A phenylalanine on a strand near the C-terminus marked the site examined here, on the molybdopterin synthase sulfur carrier subunit of an unclassified Salinivibrio. The binder was an antibody Fv with heavy (HC) and light (LC) chains, each numbered sequentially. All structures and binding effects were computed from a model, and none was measured.

Target sequence: MIEIRFFGLLRERIGESVISLEVPTPLPVSELIKHLIEQNTAFLWLNDLDVISAVNHTIVESDFSINKNDEVAFFPPVTGG

Starting design: VH: QVQLVQSGAEVKKPGSSVKVSCKASGGSVFDQIISWVRQAPGQGLEWMGWIIAEYGLENYAQKFQGRVIITADESSNTAYMELNSLKSEDTAVYYCAKMLTGTTSSPRSTYGYALDIWGQGTMVTVSS VL: DIVLTQTPLSLPVSLGDQASISCRSSQSLLSADGNDYLHWYLQKPGQSPKLLIYKASNRFSGVPDRFSGSGSGTDFTLKISRVEAEDLGVYFCSQLNIYRPGTFGAGTKLELK

Backbone model:
Amino acid sequence: MIEIRFFGLLRERIGESVISLEVPTPLPVSELIKHLIEQNTAFLWLNDLDVISAVNHTIVESDFSINKNDEVAFFPPVTGG
Amino acid sequence: QVQLVQSGAEVKKPGSSVKVSCKASGGSVFDQIISWVRQAPGQGLEWMGWIIAEYGLENYAQKFQGRVIITADESSNTAYMELNSLKSEDTAVYYCAKMLTGTTSSPRSTYGYALDIWGQGTMVTVSS
Amino acid sequence: DIVLTQTPLSLPVSLGDQASISCRSSQSLLSADGNDYLHWYLQKPGQSPKLLIYKASNRFSGVPDRFSGSGSGTDFTLKISRVEAEDLGVYFCSQLNIYRPGTFGAGTKLELK
Repeated sequence: MIEIRFFGLLRERIGESVISLEVPTPLPVSELIKHLIEQNTAFLWLNDLDVISAVNHTIVESDFSINKNDEVAFFPPVTGG
Repeated sequence: QVQLVQSGAEVKKPGSSVKVSCKASGGSVFDQIISWVRQAPGQGLEWMGWIIAEYGLENYAQKFQGRVIITADESSNTAYMELNSLKSEDTAVYYCAKMLTGTTSSPRSTYGYALDIWGQGTMVTVSS
Repeated sequence: DIVLTQTPLSLPVSLGDQASISCRSSQSLLSADGNDYLHWYLQKPGQSPKLLIYKASNRFSGVPDRFSGSGSGTDFTLKISRVEAEDLGVYFCSQLNIYRPGTFGAGTKLELK
């Protein structure tokens, strides 16, 4: 079981703020995204934006392996100045 | 255009703490990724950490982990760097700087991560 | 941590010379997106560093076209086609992104002969 949170614009476009998912672990972030999109095309926004990923409050690249009971978060791009 | 203005020079004793401020103008500090970089006299540049205040995310260089705290306050539009347990080796100019975060296009390059706007620097002297 | 090795550490020049500064990384800086997150800065005496080149080869706004960056992976070069007096100072390469700790090269002092 992993917990997945969505922030900002992703939250609005996906229509969820938090979901729980039971998947085999370890699992790369990139494979989690593919799994989500296969379940519901609303998650295509994760590919359409250059999202920031975090696992247990630490920013990670897409090849990072998620373990059982991890918290995953997806953020939209920082707009900056 | 965002501008960064830092607090004034400080003289500190070993074992104490310092908190340097970095006030943004021309934009919100919460729209930025703010890094802190220091430079000991006659030495090169040393990255300390960054904050993405909008998302409550921080990262610290391993050397400073446990001694440095980077924060931001939206109401004052100010970022802060606090360095604890000061040693003489911490004598340096401390800079805040904004990361370059250009417009997104697929698949990559939203974050160039270069430091495009720098504060003027804050001299911190640690002496007995 | 990624180590950046700059050569030379001191580069004496005459005005009008071409100058070339090398930065070698202990690990590849090429990201999956095809960009190298290697940046160049100039620090003049008594001033904050100023960005010159970002992502290996992109000139920052207001930087003269006599400055150019090149390279990929582990080997990077900053060139100045005709050195002017305002170009004197210390040049730093830096690798920085949000996924790993940033580091700087030791610097190259560009100075008059």

Each step made one swap in the baseline, the best design up to that point, and was compared with it.

## Step 1: HC L57G

L to G at HC position 57 removed a CDR-H2 side chain that rested against target I59 and F75. Put simply, the swap was predicted to loosen binding, and the baseline stayed. No reliable pose emerged. Glycine probably left these hydrophobic residues uncovered and made the loop more flexible.

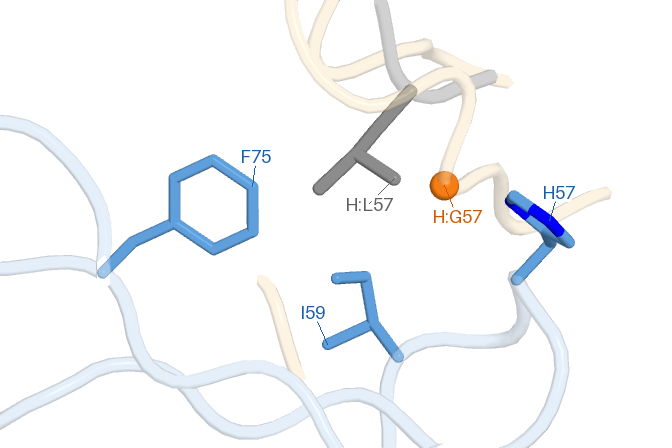
HC L57G near target H57, I59 and F75, with the old side chain gray, the new residue orange and target residues blue. The close-ups each come from a single predicted structure, whose polar contacts are dashed; the text follows the consensus of the predictions, so the two can differ.

## Step 2: HC Y55L

L replaced Y at HC position 55, also in CDR-H2. The tyrosine lay against target F75, P76 and V78 and hydrogen-bonded to the P76 backbone. This binder was expected to bind less avidly than the baseline and was dropped. Its placement was uncertain. Leucine is hydrophobic but lacks the ring and hydroxyl, either of which may have mattered.

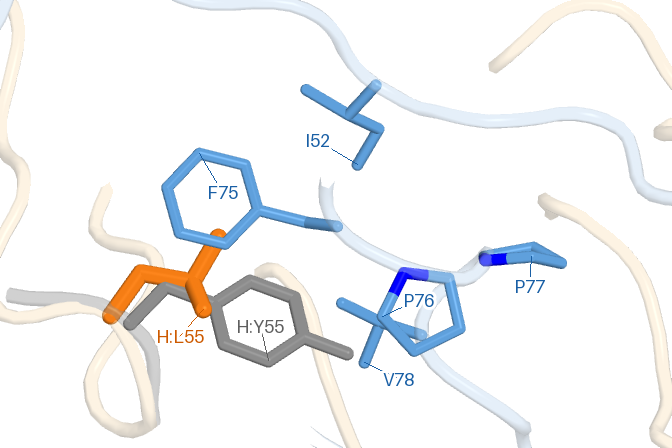
HC Y55L with target F75, P76 and V78.

## Step 3: HC Y55R

Y to R at HC position 55 put a long, charged side chain in place of the ring beside target F75, P76 and V78. On a quick computed reading, it hurt binding and was not kept. The model found no dependable pose. Arginine can donate hydrogen bonds, but probably suited this nonpolar patch poorly.

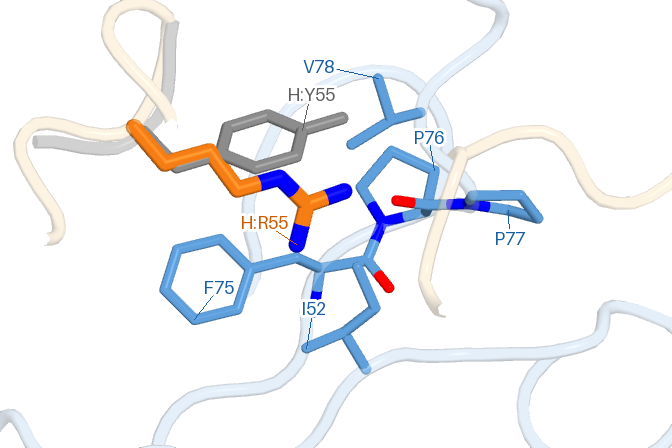
HC Y55R laid onto the earlier design's pose, with target F75, P76 and V78.

## Step 4: HC Y55T

The same tyrosine, with its bond to the target P76 backbone, was exchanged for T. In short, the modelled grip weakened, so the baseline stood. The complex was not resolved with confidence. Threonine retains a hydroxyl, but is probably too short to place it as tyrosine did.

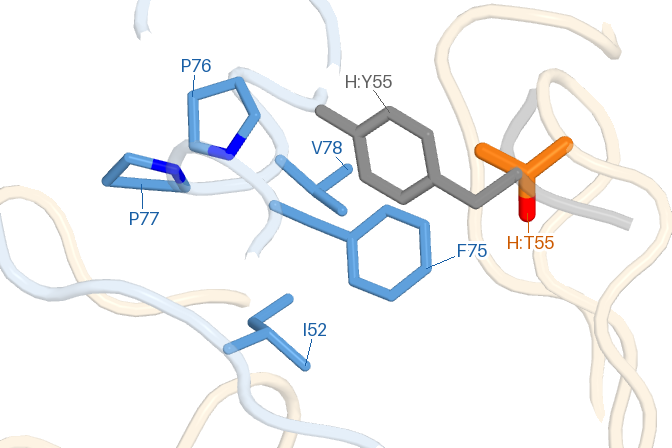
HC Y55T laid onto the earlier design's pose, with target F75, P76 and V78.

## Step 5: HC Y55M

Y to M at HC position 55 replaced the ring covering target F75, P76 and V78 with a flexible, nonpolar chain. The variant was predicted to bind less avidly than the baseline and was discarded. It had no trustworthy pose. As with leucine, hydrophobicity alone appeared insufficient.

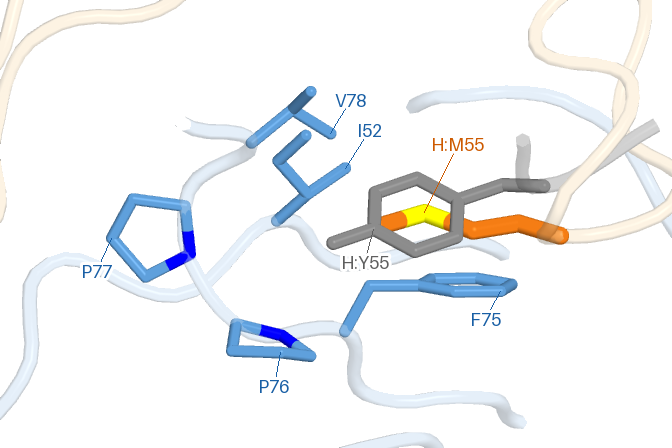
HC Y55M with target F75, P76 and V78.

## Step 6: HC Y55N

Y to N at HC position 55 substituted a small amide for the side chain bonded to target P76. The swap seemed to harm predicted binding and was set aside. Again no firm pose was obtained. Taken together, the swaps here suggested a need for a broad ring with a well-placed donor, although no other aromatic residue was tested.

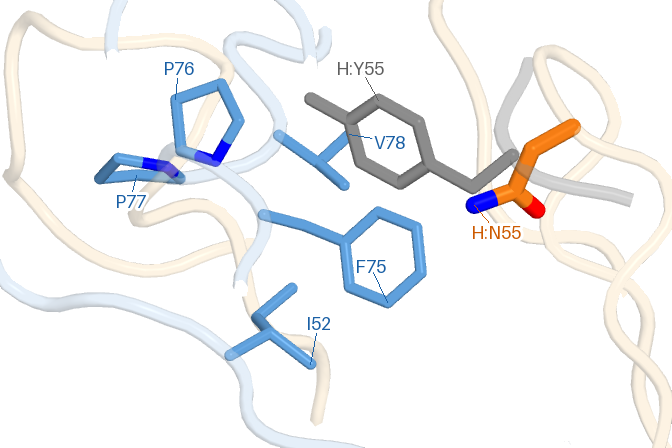
HC Y55N laid onto the earlier design's pose, with target F75, P76 and V78.

## Step 7: HC K98L

K to L at HC position 98 removed a charge at the base of CDR-H3, where the lysine had no persistent target contact. Put simply, the binder was predicted to stick about as tightly as before, and the baseline was retained. The pose shifted, but leucine made no lasting contact either, which may explain the indifference.

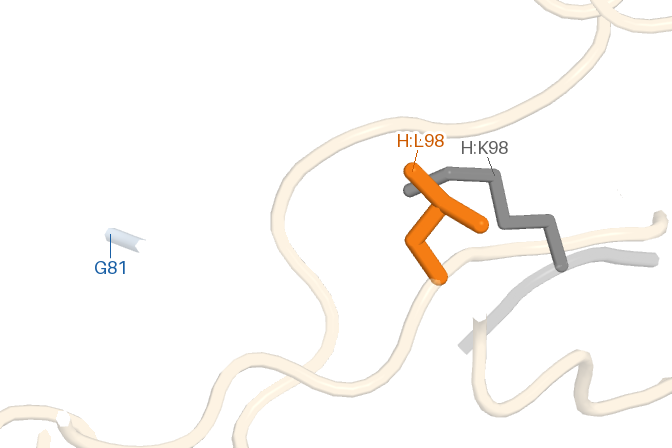
HC K98L with target G81.

## Step 8: LC Y99F

Y to F at LC position 99 removed the hydroxyl from a CDR-L3 ring lying along target I59, V60 and E61. This binder was expected to hold the target less avidly than the baseline and went no further. Its pose was unreliable. The contacts did not explain the loss, since the tyrosine had shown no hydrogen bond to the target.

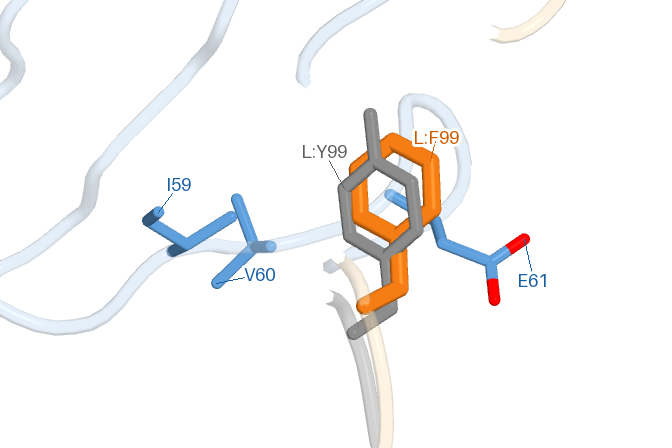
LC Y99F with target I59, V60 and E61.

## Step 9: LC I98F

I to F at LC position 98 enlarged a CDR-L3 side chain nestled against target I52 and I59. In brief, the computed effect on binding was harmful, and isoleucine stayed. The variant could not be placed with confidence. A rigid ring may have been too bulky for the space beside the target isoleucines.

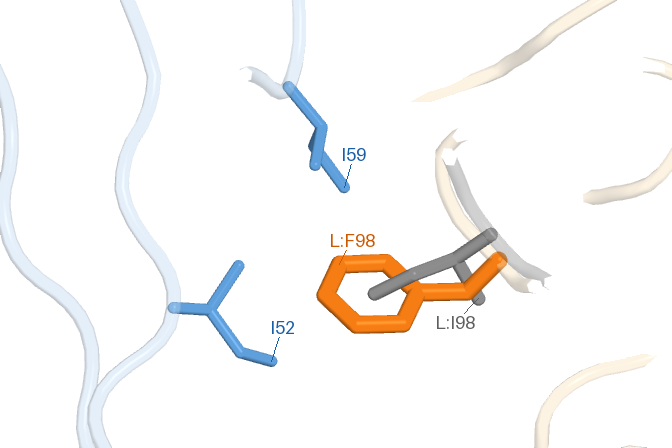
LC I98F laid onto the earlier design's pose, with target I52 and I59.

## Step 10: HC I52K

I to K at HC position 52 introduced a charge in CDR-H2, where the isoleucine only grazed target I59 and V78. The swap was predicted to make the binder stick less tightly and was rejected. No clear pose resulted. Lysine may have disturbed a snug, nonpolar spot that supported the loop.

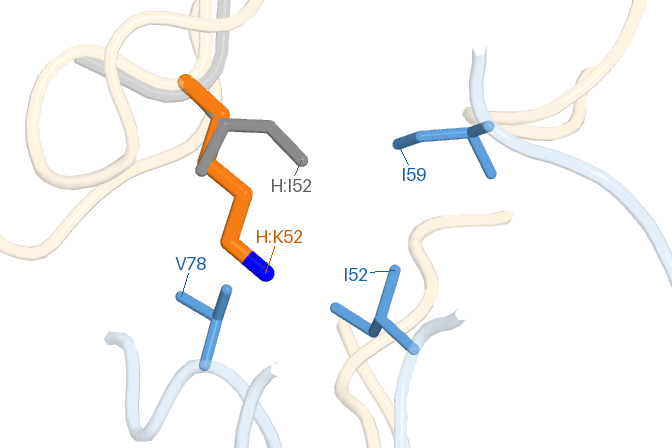
HC I52K laid onto the earlier design's pose, with target I59 and V78.

## Step 11: HC I52L

I to L at HC position 52 changed only the branching of the side chain that brushed target I59 and V78. Modelled avidity fell below that of the baseline, which remained in place. The pose was again uncertain. Because both lysine and leucine fared worse, isoleucine's particular shape may have mattered, though its slight target contact offered little explanation.

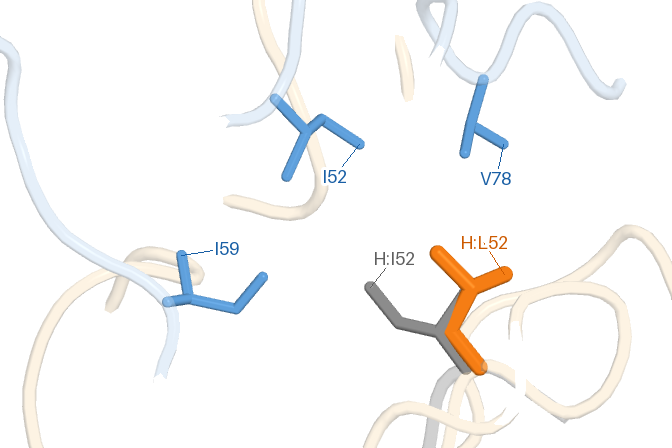
HC I52L with target I59 and V78.

## Step 12: HC L57V

L to V at HC position 57 shortened the side chain touching target I59 and F75. At a glance, the prediction was for poorer binding, and leucine was kept. The model did not settle on a pose. Valine, like glycine, probably lacked the reach to cover this patch.

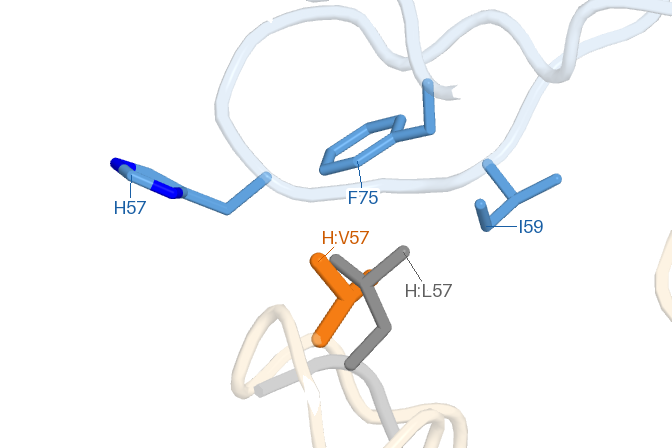
HC L57V with target H57, I59 and F75.

## Step 13: HC S109Y

S to Y at HC position 109 placed a large ring in CDR-H3, where serine had made only glancing contact with target D50. Put simply, the swap weakened predicted binding and was not adopted. No convincing pose was found. The ring may have crowded the loop or its approach to D50.

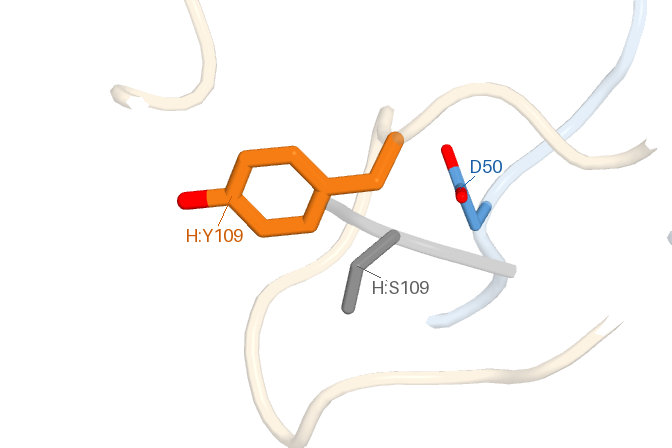
HC S109Y laid onto the earlier design's pose, with target D50.

## Step 14: HC D31N

D to N at HC position 31 neutralized a CDR-H1 residue that lightly touched target V78 and G80. This binder was expected to bind more avidly than the baseline and replaced it. N31 formed a backbone-to-backbone hydrogen bond with target G80 and lay against G81, while HC Q32 gained a hydrogen bond to the G80 backbone. Removing the negative charge probably eased the approach of the target's tail, which ends in a carboxylate at G81.

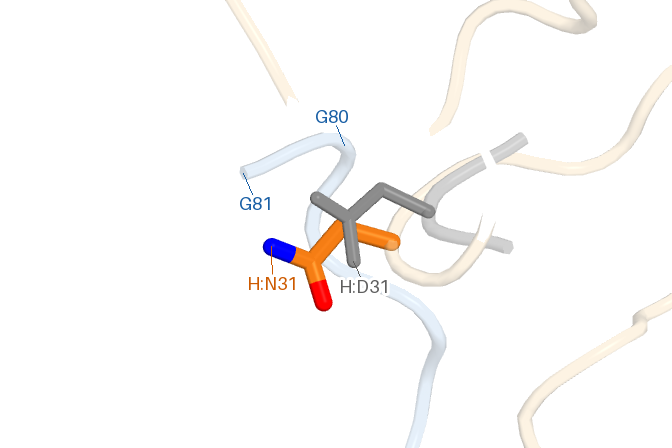
HC D31N with target G80 and G81.

## Step 15: HC Q32N

Q to N at HC position 32 shortened the amide side chain that touched target G80 and bonded to its backbone. On a quick computed reading, it helped binding and was carried forward. N32 stayed against G80 but bonded to the G81 backbone instead. HC S28 gained a backbone-to-backbone hydrogen bond with G81, and HC T101 came against G80. The shorter amide probably let the tail settle closer, which would suit glycines, since they offer only backbone to bind.

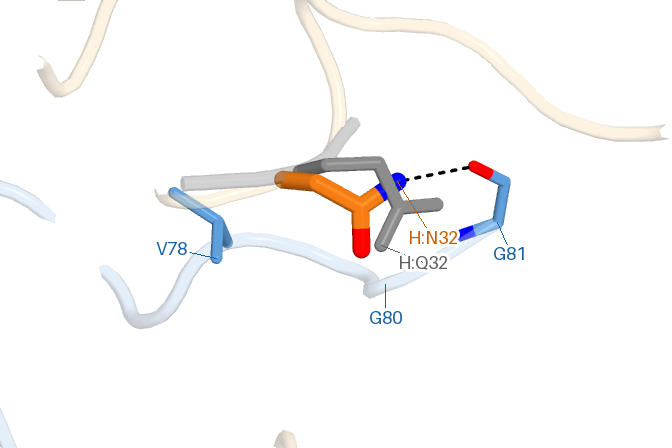
HC Q32N with target V78, G80 and G81.

## Step 16: HC Y111R

Y to R at HC position 111 replaced a CDR-H3 ring that, in this baseline, contacted target I52, P77 and V78 and hydrogen-bonded to the V78 backbone. Put simply, the swap was predicted to tighten binding, and it joined the baseline. R111 gave up those contacts to lie against target D50 and form a salt bridge with it. LC A32 also came against target E61. Pairing with the acidic D50 apparently outweighed the lost packing.

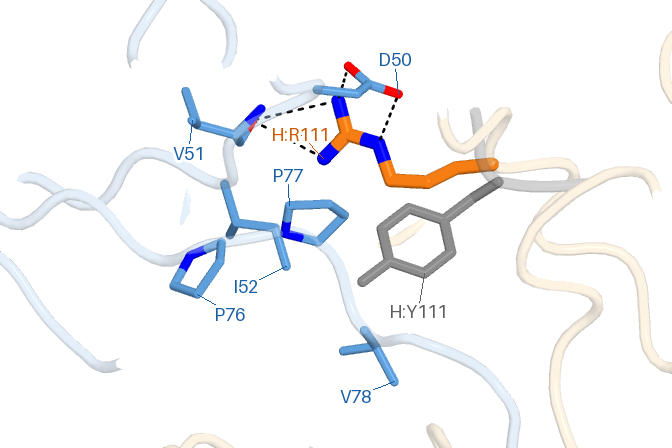
HC Y111R with target D50, I52, P77 and V78.

## Step 17: LC S31L

S to L at LC position 31 replaced a CDR-L1 hydroxyl that hydrogen-bonded to target E61. The resulting binder was expected to bind more avidly than the baseline and succeeded it. L31 rested against E61 without that bond. LC R100 gained a salt bridge with E61 and HC R108 one with target D50, while HC R111 lost its packing against D50. Leucine may have covered the nonpolar stem of the glutamate while leaving its carboxylate free for another partner.

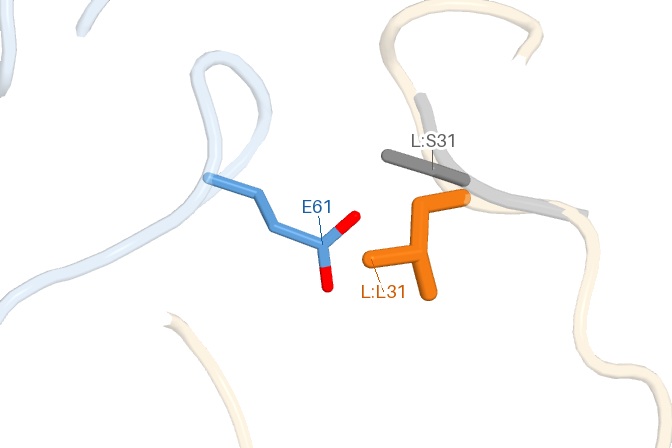
LC S31L with target E61.

## Step 18: LC R100Y

R to Y at LC position 100 replaced the CDR-L3 arginine that formed a salt bridge with target E61. In brief, the swap seemed to improve computed binding and was retained. Y100 both hydrogen-bonded to E61 and lay against it. A ring offering surface contact as well as a polar bond may have been worth more than a flexible charge pair.

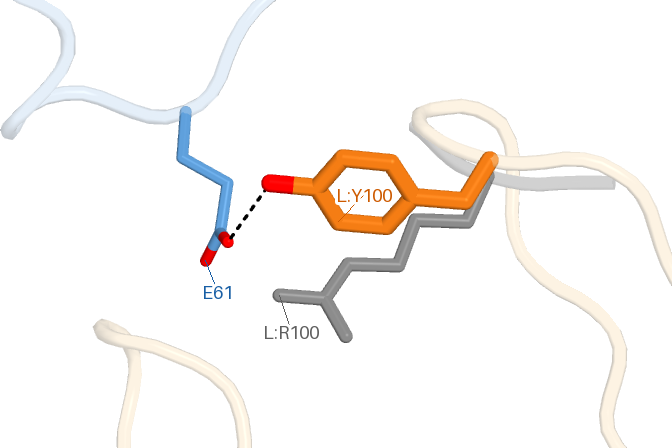
LC R100Y with target E61.

## The resulting design

The best design combined HC D31N, Q32N and Y111R with LC S31L and R100Y. Its predicted binding was far better than that of the start, and its interface was modelled with confidence.

Final design: VH: QVQLVQSGAEVKKPGSSVKVSCKASGGSVFNNIISWVRQAPGQGLEWMGWIIAEYGLENYAQKFQGRVIITADESSNTAYMELNSLKSEDTAVYYCAKMLTGTTSSPRSTRGYALDIWGQGTMVTVSS VL: DIVLTQTPLSLPVSLGDQASISCRSSQSLLLADGNDYLHWYLQKPGQSPKLLIYKASNRFSGVPDRFSGSGSGTDFTLKISRVEAEDLGVYFCSQLNIYYPGTFGAGTKLELK

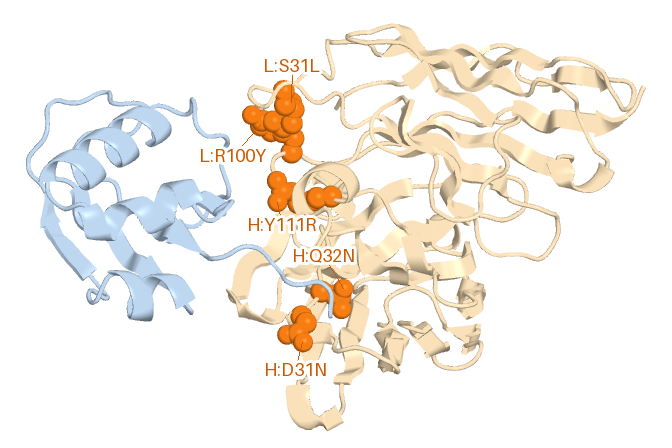
The whole final complex, with the target pale blue, the binder pale orange and side chains that differ from the start as orange spheres.

## What the predictions favored

At the target's hydrophobic patch (I52, I59, F75, P76 and V78), the predictions favored the original side chains: tyrosine at HC 55, leucine at HC 57 and isoleucine at HC 52 and LC 98. HC I33 and W50 also covered this patch but were not varied. The target's G80 and G81 tail was best met by short, neutral amides at HC 31 and 32, supported by backbone hydrogen bonds.

The two acidic target residues differed. D50 favored arginine at HC 111, with HC R108 alongside. E61 favored close packing and neutral hydrogen bonding, supplied by leucine at LC 31, tyrosines at LC 99 and 100, and LC A32.

The predictions argued against nonaromatic residues at HC 55, shorter ones at HC 57, aspartate at HC 31, and bulky rings at LC 98 or HC 109. Even conservative swaps, to leucine at HC 52 or phenylalanine at LC 99, lowered predicted binding.